# A nanobody against an SH3 domain-containing protein from Enterobacterales

The surface covered by the starting nanobody combined a cluster of glutamates with a partly helical stretch bearing asparagine, valine, proline and glutamine side chains. The nanobody's three binding loops, CDR1 to CDR3, shared this surface with several framework residues.

Target, possibly one domain of a larger protein: MRNIVLALTLSVSTAPFAATLQSGVYEELQLAVSPSGEVTGYYSETMGVGVTRNCAFALAGNVSQNGEAEISSWSSDVLPGHLSATADGVTLKIANGQSHDGCMNVMVPQINEGIALSKTQSTQWISLAEVVDDRVYLSSTPDASTRRKAWIVKDDVVGVLKTGQGWTQIQFISEAGKSTTGWVNSKSIKPLTPPAG

Starting nanobody: QVQLVESGGGLVQAGGSLRLSCAASGRTDGIKYMGWFRQAPGKEREFVAVVYWSTGSTDYAHSVKGRFTISRDNAKNTVYLQMNSLKPEDTAVYYCAVKLIFPGQRSKFYWGQGTQVTVSS

A model of the two together, with the target as the first chain:
Amino acid sequence: MRNIVLALTLSVSTAPFAATLQSGVYEELQLAVSPSGEVTGYYSETMGVGVTRNCAFALAGNVSQNGEAEISSWSSDVLPGHLSATADGVTLKIANGQSHDGCMNVMVPQINEGIALSKTQSTQWISLAEVVDDRVYLSSTPDASTRRKAWIVKDDVVGVLKTGQGWTQIQFISEAGKSTTGWVNSKSIKPLTPPAG
Amino acid sequence: QVQLVESGGGLVQAGGSLRLSCAASGRTDGIKYMGWFRQAPGKEREFVAVVYWSTGSTDYAHSVKGRFTISRDNAKNTVYLQMNSLKPEDTAVYYCAVKLIFPGQRSKFYWGQGTQVTVSS
């Protein structure tokens, strides 16, 4: 009697792991997630040739137990939203998000249900901040005597890397993706916070 | 740099149809979506329709759903807008739009020069 040996082939399926919200650049979105789960972001889209409009808004929130974040977004009015991680980026959902200043002309209505934004650059930001002085020179150390020629200007949004002793280490990423890192006096920047009601 | 060339606009009576075309040329290796916006006299430019380039997923402004159909030809980097059951309120300059993503850069949004659509009663 011949023994029939059935060869069992095992197929191993790899399930995707749950993605976590991470600091980075996600197309038009700069996003910072602190170790404690505080979220700050800044969306900015400048039109190319033809029509010049700027669609921009800030956002803030906290990562909840499910790893997603409920956010407030603002340019003038505060609009609630939601941010979740995907395998290659984030999904940003803002009901009525086209109504942010300048955004009617460029924002697709999918923002209401969620737009996918791919991660284009990883960063180590713990928060985002806005430059408050007209011109702020970067220093190579947390000391004014090490001032370099590079500067940032009022209303620039920068990533915060670390703080200490009245100085903040920031990273500015240009639209072309060029990174500049340096120290600024902490009084020359302010956190992104929603406007009062 | 990318260039967008619209065609297919014109004058049509209410209830009629038009088909718009838009070809993208130049650096087109990062198209996320192409779509159409329109601007009527005295109004802000508004969204009409979009098609996502990799998935073919589409979306429409509420005012055009069921009447307009967006489609794409990925090989030609071309988007089409079939406009049926046209109404006088569809009268506008129609702008082709493209969203581009390049590695290590923020995305870029571009418009064409526009094509006039006029719907008479």

All structures and outcomes here were computed, and none was tested experimentally. Residues are numbered sequentially along each chain, without an antibody numbering scheme. Each variant was made from, and compared with, the incumbent, the best design up to that point.

## Y to Q at position 33, R to S at position 106, Y to F at position 110

In CDR1, Y33 lay against target V108. In CDR3, R106 hydrogen-bonded to target Q30 and the backbones of I173 and E175, while Y110 rested on target G48. Predicted affinity declined sharply. No reliable binding arrangement emerged, so the loss could not be traced to one replacement.

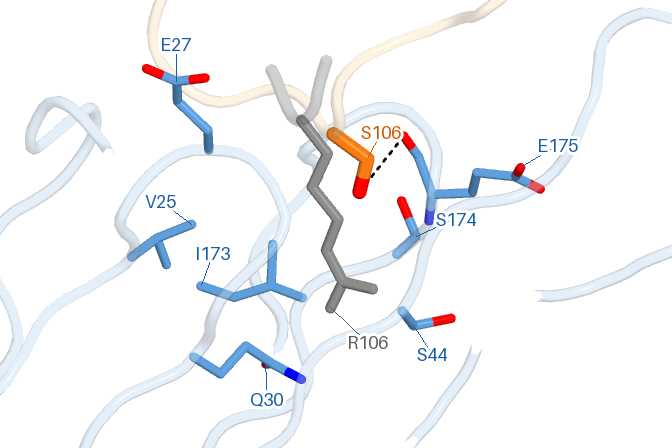
R to S at position 106 is shown near target Q30, I173 and E175, with the old side chain gray, the new one orange and target residues blue. In every panel, a dashed line is a polar contact in that particular model; the text follows the consensus of the predictions, so the two can differ.

## K to Y at position 99, Q to L at position 105, R to G at position 106

Within CDR3, K99 formed salt bridges with target E28 and E45, Q105 leaned on target A176, and R106 made the bonds just described. These replacements were predicted to be detrimental to binding. The model could not place the variant with confidence. Removing two positive charges beside an acidic surface may have contributed.

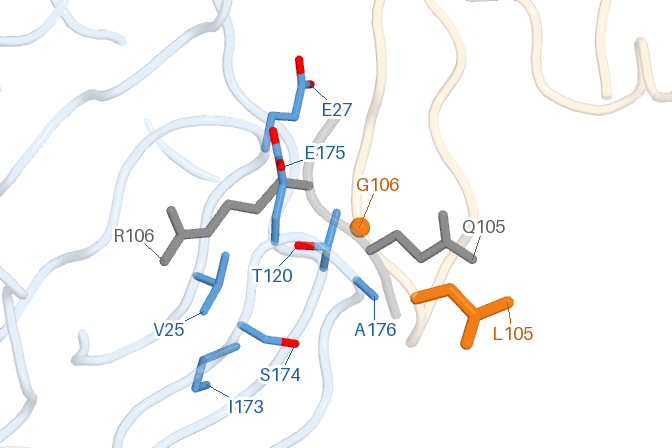
R to G at position 106 and Q to L at position 105 are shown near target E27, E175 and A176.

## G to P at position 104

G104 in CDR3 only grazed target T120, A176 and G177. The model pointed to a gain in affinity, and this variant became the incumbent. P104 settled against target Q121, and the binder's P103 gained contact with target T120. Proline restricts the backbone, so it may have steadied the loop while adding contact surface.

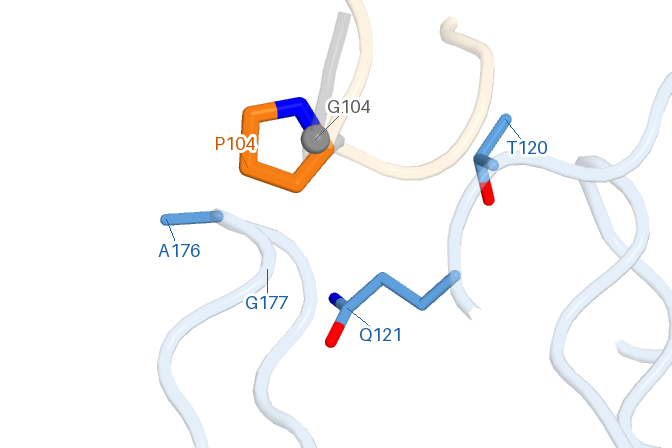
G to P at position 104 is shown with target T120, Q121, A176 and G177.

## P to G at position 104, F to T at position 109

P104 touched target Q121. F109, also in CDR3, lay against target E45 and V106 and shared a backbone hydrogen bond with G48. The variant was predicted to associate more readily, and both replacements were carried forward.

T109 hydrogen-bonded to target E45, and G104 made a backbone bond with target T120. Framework E44 and R45 gained contacts with target N105, while P103 lost its contact. With glycine restored, T109 was the only difference from the starting design, which this variant also surpassed. A hydroxyl probably suited the neighboring carboxylate better than an aromatic ring did.

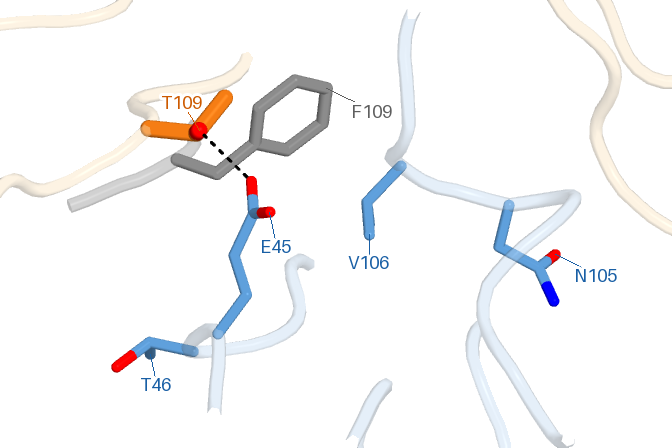
F to T at position 109 is shown with target E45, T46, N105 and V106.

## Y to W at position 52, I to K at position 101, S to K at position 107

Y52 in CDR2 rested on target Q110. In CDR3, I101 and S107 touched target E27, and S107 hydrogen-bonded to E28. Predicted affinity fell below the incumbent's.

W52 reached target I115 as well as Q110, K101 bonded to target S118, and K107 formed a salt bridge with target E27. These added contacts did not explain the decline, although burying charged groups can cost more than their new bonds repay.

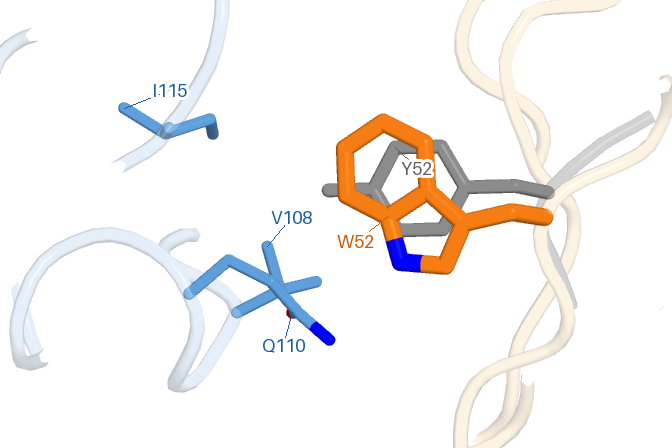
Y to W at position 52 is shown with target V108, Q110 and I115.

## Y to N at position 52, Q to N at position 105

Y52 covered target Q110, while Q105 touched target A176 and bonded through its backbone to T120. The pair was predicted to be highly detrimental, and no dependable complex was obtained. Both side chains became shorter, and loss of the tyrosine's broad ring was one plausible cause.

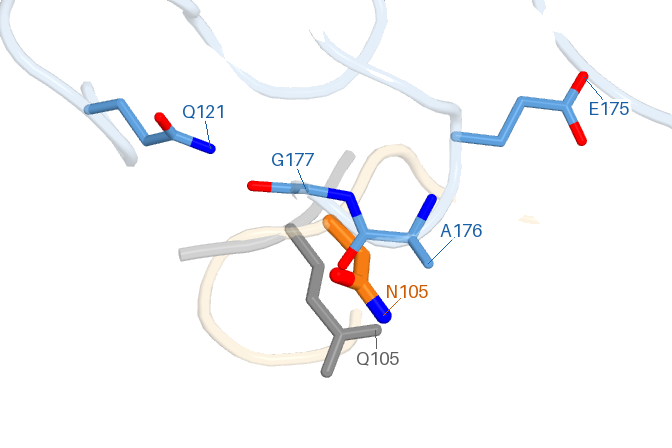
Q to N at position 105 is shown near target Q121, E175, A176 and G177.

## K to Y at position 32, Y to L at position 52

K32 in CDR1 formed a salt bridge with target E27 and a hydrogen bond to the A116 backbone. Y52 lay on target Q110. The model indicated a large loss of affinity and left the binder's placement uncertain. Tyrosine could not supply the lysine's charge, nor leucine the flat ring, and either change might have mattered.

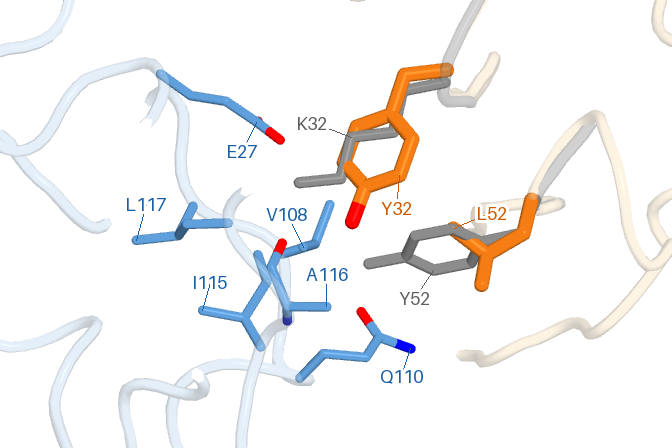
K to Y at position 32 and Y to L at position 52 are shown near target E27, Q110 and A116, with the variant laid onto the earlier design's pose.

## Q to E at position 105, R to T at position 106

Q105 contacted target T120 and A176, and R106 engaged target E27, Q30, I173 and E175. The variant was predicted to bind more readily and became the incumbent.

E105 merely brushed target T120, T106 bonded to the backbone of target G177, and framework F37 gained contact with target M107. The arginine's network was therefore dispensable in this setting. Giving it up may have let the binder sit better elsewhere, but the two replacements were not separated.

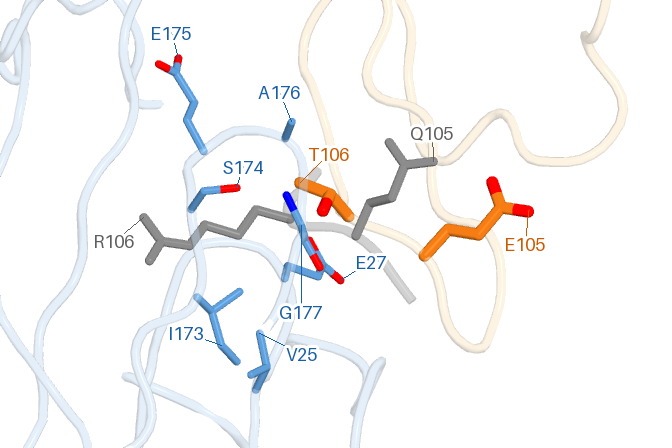
R to T at position 106 and Q to E at position 105 are shown near target E27, I173, E175 and G177.

## K to N at position 99

K99 formed a salt bridge with target E28. Predicted affinity dropped steeply, and the variant had no trustworthy bound position. This single replacement suggested that the acidic patch needed lysine's charge, its reach or both, since asparagine is short and neutral.

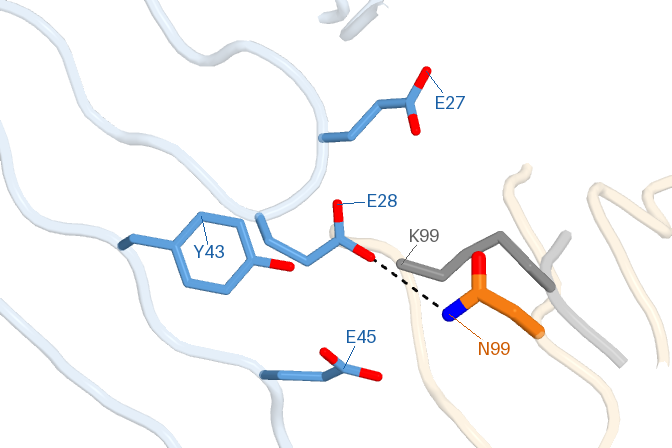
K to N at position 99 is shown with target E27, E28, Y43 and E45.

## Y to R at position 33

Y33 lay against target V108. Arginine here was predicted to be detrimental to binding. R33 still touched that valine, and K99 gained a salt bridge with target E27, but F37 lost target M107. A flexible, charged side chain was probably a poorer cover for valine than an aromatic ring.

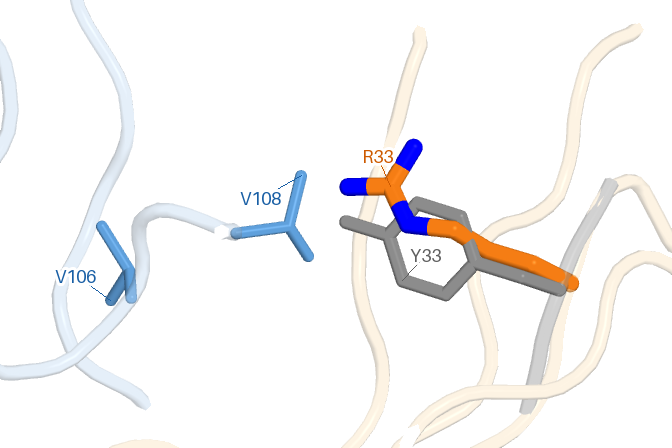
Y to R at position 33 is shown with target V106 and V108.

## Y to W at position 52, I to R at position 101

Y52 both rested on and hydrogen-bonded to target Q110, and I101 touched target E27. The model pointed to a large loss of affinity.

W52 contacted target Q110 and I115 without the hydrogen bond. R101 formed a salt bridge with target E27 and bonded to S118, but G104 and T106 lost their bonds to target T120 and G177. The bulkier residues may have disturbed CDR3's fit.

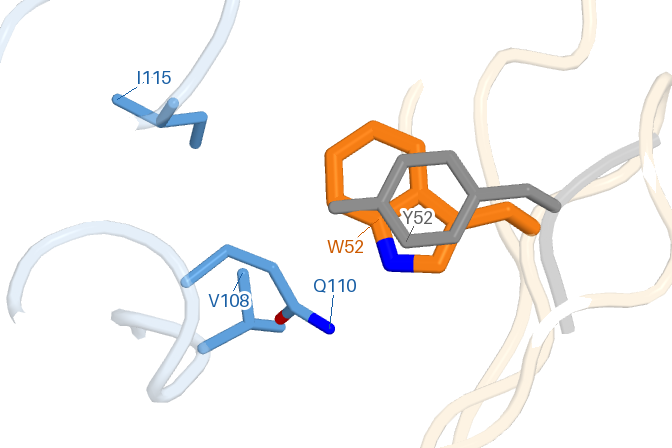
Y to W at position 52 is shown beside target V108, Q110 and I115.

## Y to N at position 33, G to A at position 104

Y33 covered target V108, and G104 shared a backbone bond with target T120. The variant was predicted to associate far less readily. A104 kept that bond, but N33 made no lasting contact. F37 also lost target M107, and R45 lost a bond to target N105. Uncovering the valine was the likelier cause, although alanine was never tested alone.

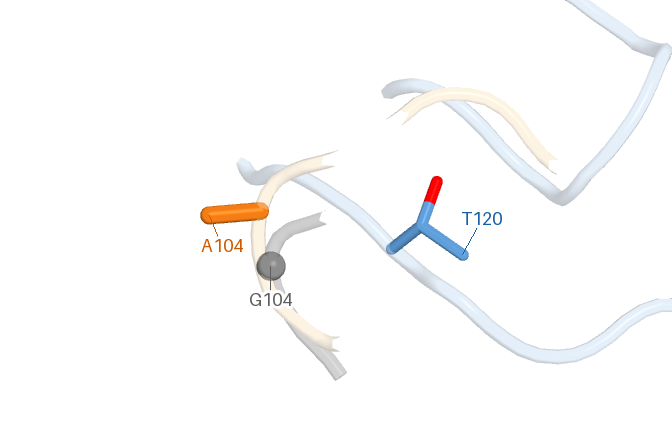
G to A at position 104 is shown with target T120.

## D to T at position 59, G to P at position 104, T to E at position 106

D59 in CDR2 touched target P109 and hydrogen-bonded to Q110. G104 and T106 bonded to the backbones of target T120 and G177, respectively. Predicted affinity improved, and all three replacements were carried forward.

T59 kept both of the aspartate's contacts, P104 rested on target T120, and E106 had no stable partner. K99 gained a salt bridge with target E27, while S107 lost its hold on E27 and E28. Proline had helped alone earlier, and neutral threonine may have suited the target's proline, but the credit could not be divided.

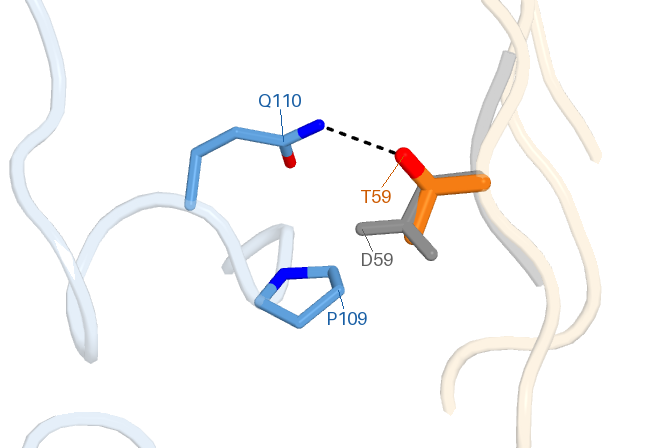
D to T at position 59 is shown with target P109 and Q110.

## T to D at position 59, I to L at position 101

T59 engaged target P109 and Q110, whereas I101 only skimmed target E27 and S118. These replacements were predicted to be strongly detrimental.

The binder shifted. D59 kept target Q110 but not P109, L101 made no consistent contact, and F37 and R45 lost contacts with target M107 and N105. Aspartate had served in earlier incumbents, so a change in loop shape caused by leucine was also plausible.

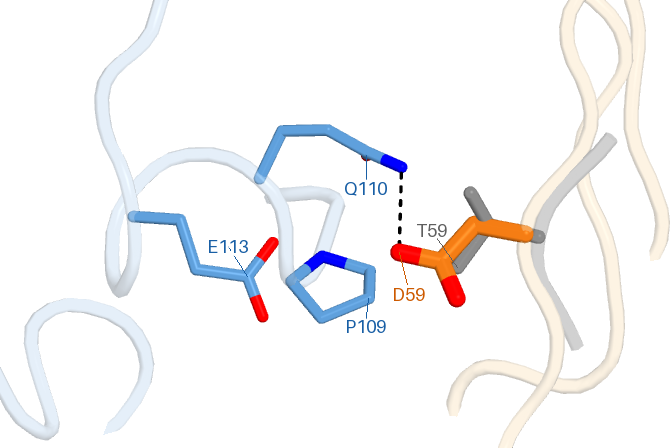
T to D at position 59 is shown with target P109, Q110 and E113.

## T to K at position 59, K to G at position 108

T59 sat against target P109 and bonded to Q110, while K108 in CDR3 scarcely reached target E28. The model indicated a large loss of affinity and gave no convincing complex. Lysine may have been too long for position 59, or glycine may have loosened CDR3.

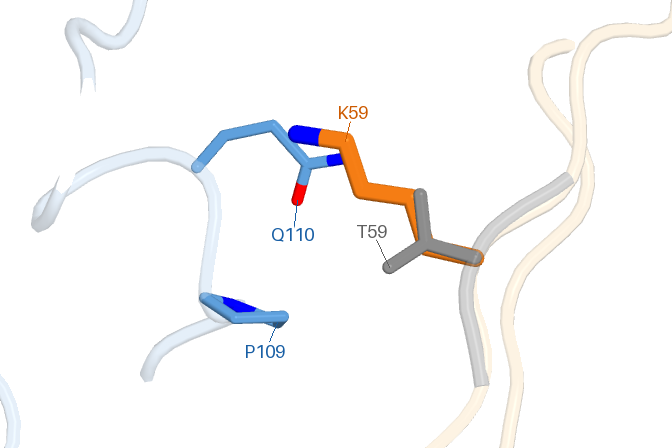
T to K at position 59 is shown near target P109 and Q110, with the variant laid onto the earlier design's pose.

## Y to H at position 52

Y52 rested on target Q110. The histidine variant was predicted to bind far less readily and could not be positioned reliably. Because this replacement stood alone, it suggested that a ring was not enough, and that tyrosine's size or hydroxyl mattered.

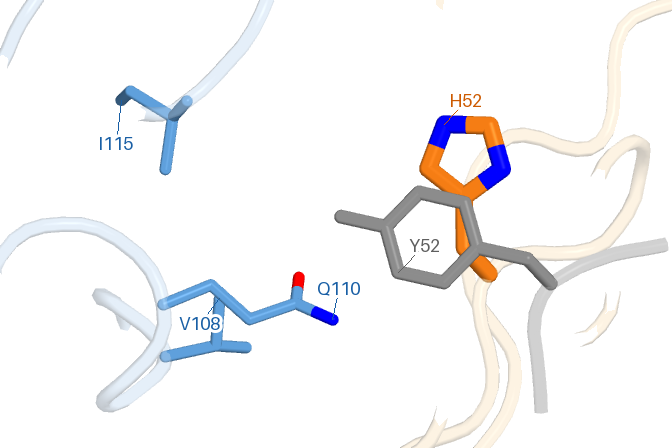
Y to H at position 52 is shown with target V108, Q110 and I115.

## K to G at position 32, Y to F at position 52, S to T at position 107

K32 bonded to target E27 and A116, Y52 lay on target Q110, and S107 was only marginally in contact with target E27, E28 and T120. Predicted affinity declined sharply, with no well-defined complex. Losing the lysine's salt bridge could have sufficed, so the need for the tyrosine hydroxyl remained unsettled.

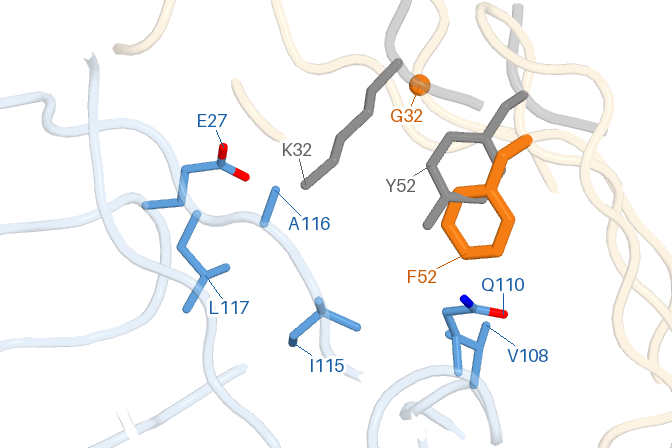
Y to F at position 52 and K to G at position 32 are shown near target E27, Q110 and A116.

## K to R at position 99, T to R at position 109

K99 formed salt bridges with target E27 and E28, and T109 hydrogen-bonded to target E45. The two arginines were predicted to be severely detrimental, and the binding arrangement was unresolved. Their charge complemented the glutamates, so crowding was a more plausible explanation.

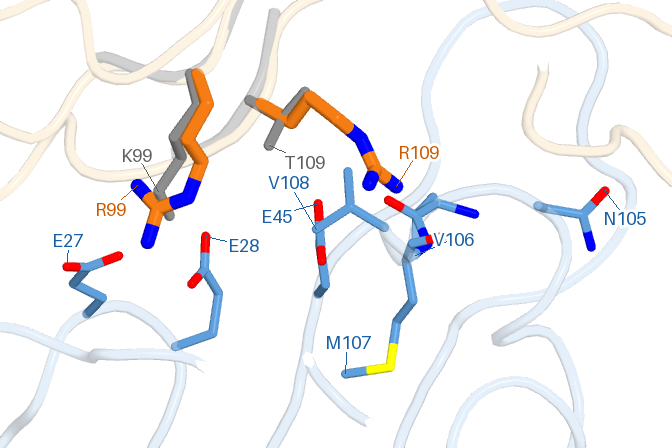
T to R at position 109 and K to R at position 99 are shown near target E27, E28 and E45, with the variant laid onto the earlier design's pose.

## The resulting design

The best design was the variant that introduced T59, P104 and E106, and it also carried E105 and T109 from earlier incumbents. It was predicted to bind far better than the starting nanobody, with a confidently modelled interface.

Final nanobody: QVQLVESGGGLVQAGGSLRLSCAASGRTDGIKYMGWFRQAPGKEREFVAVVYWSTGSTTYAHSVKGRFTISRDNAKNTVYLQMNSLKPEDTAVYYCAVKLIFPPEESKTYWGQGTQVTVSS

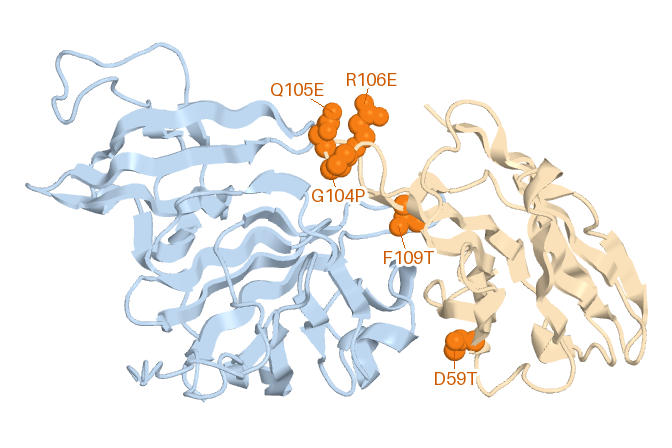
The whole final complex is shown with the target pale blue, the binder pale orange and the side chains that differ from the start as orange spheres.

## What this target wants from a binder

At the acidic patch, the predictions favored lysine at binder position 99, facing target E27 and E28, and a small hydroxyl-bearing threonine at 109, facing target E45. K32 also paired with target E27, although it was never replaced alone.

On the helical stretch, they favored tyrosines at binder positions 33 and 52, over target V108 and Q110, with T59 beside target P109. Framework F37, E44, R45, F47 and W111 added contacts in and around target N105 to P109, but were not varied. In CDR3, proline at 104 was favored in two settings, while 105 and 106 accepted glutamates and needed no lasting contact.

The predictions argued against shortening and neutralizing K99, replacing either of those tyrosines, or adding long basic side chains merely because the target offered glutamates. Much of that evidence came from combined replacements, but it consistently favored fit over the accumulation of new contacts.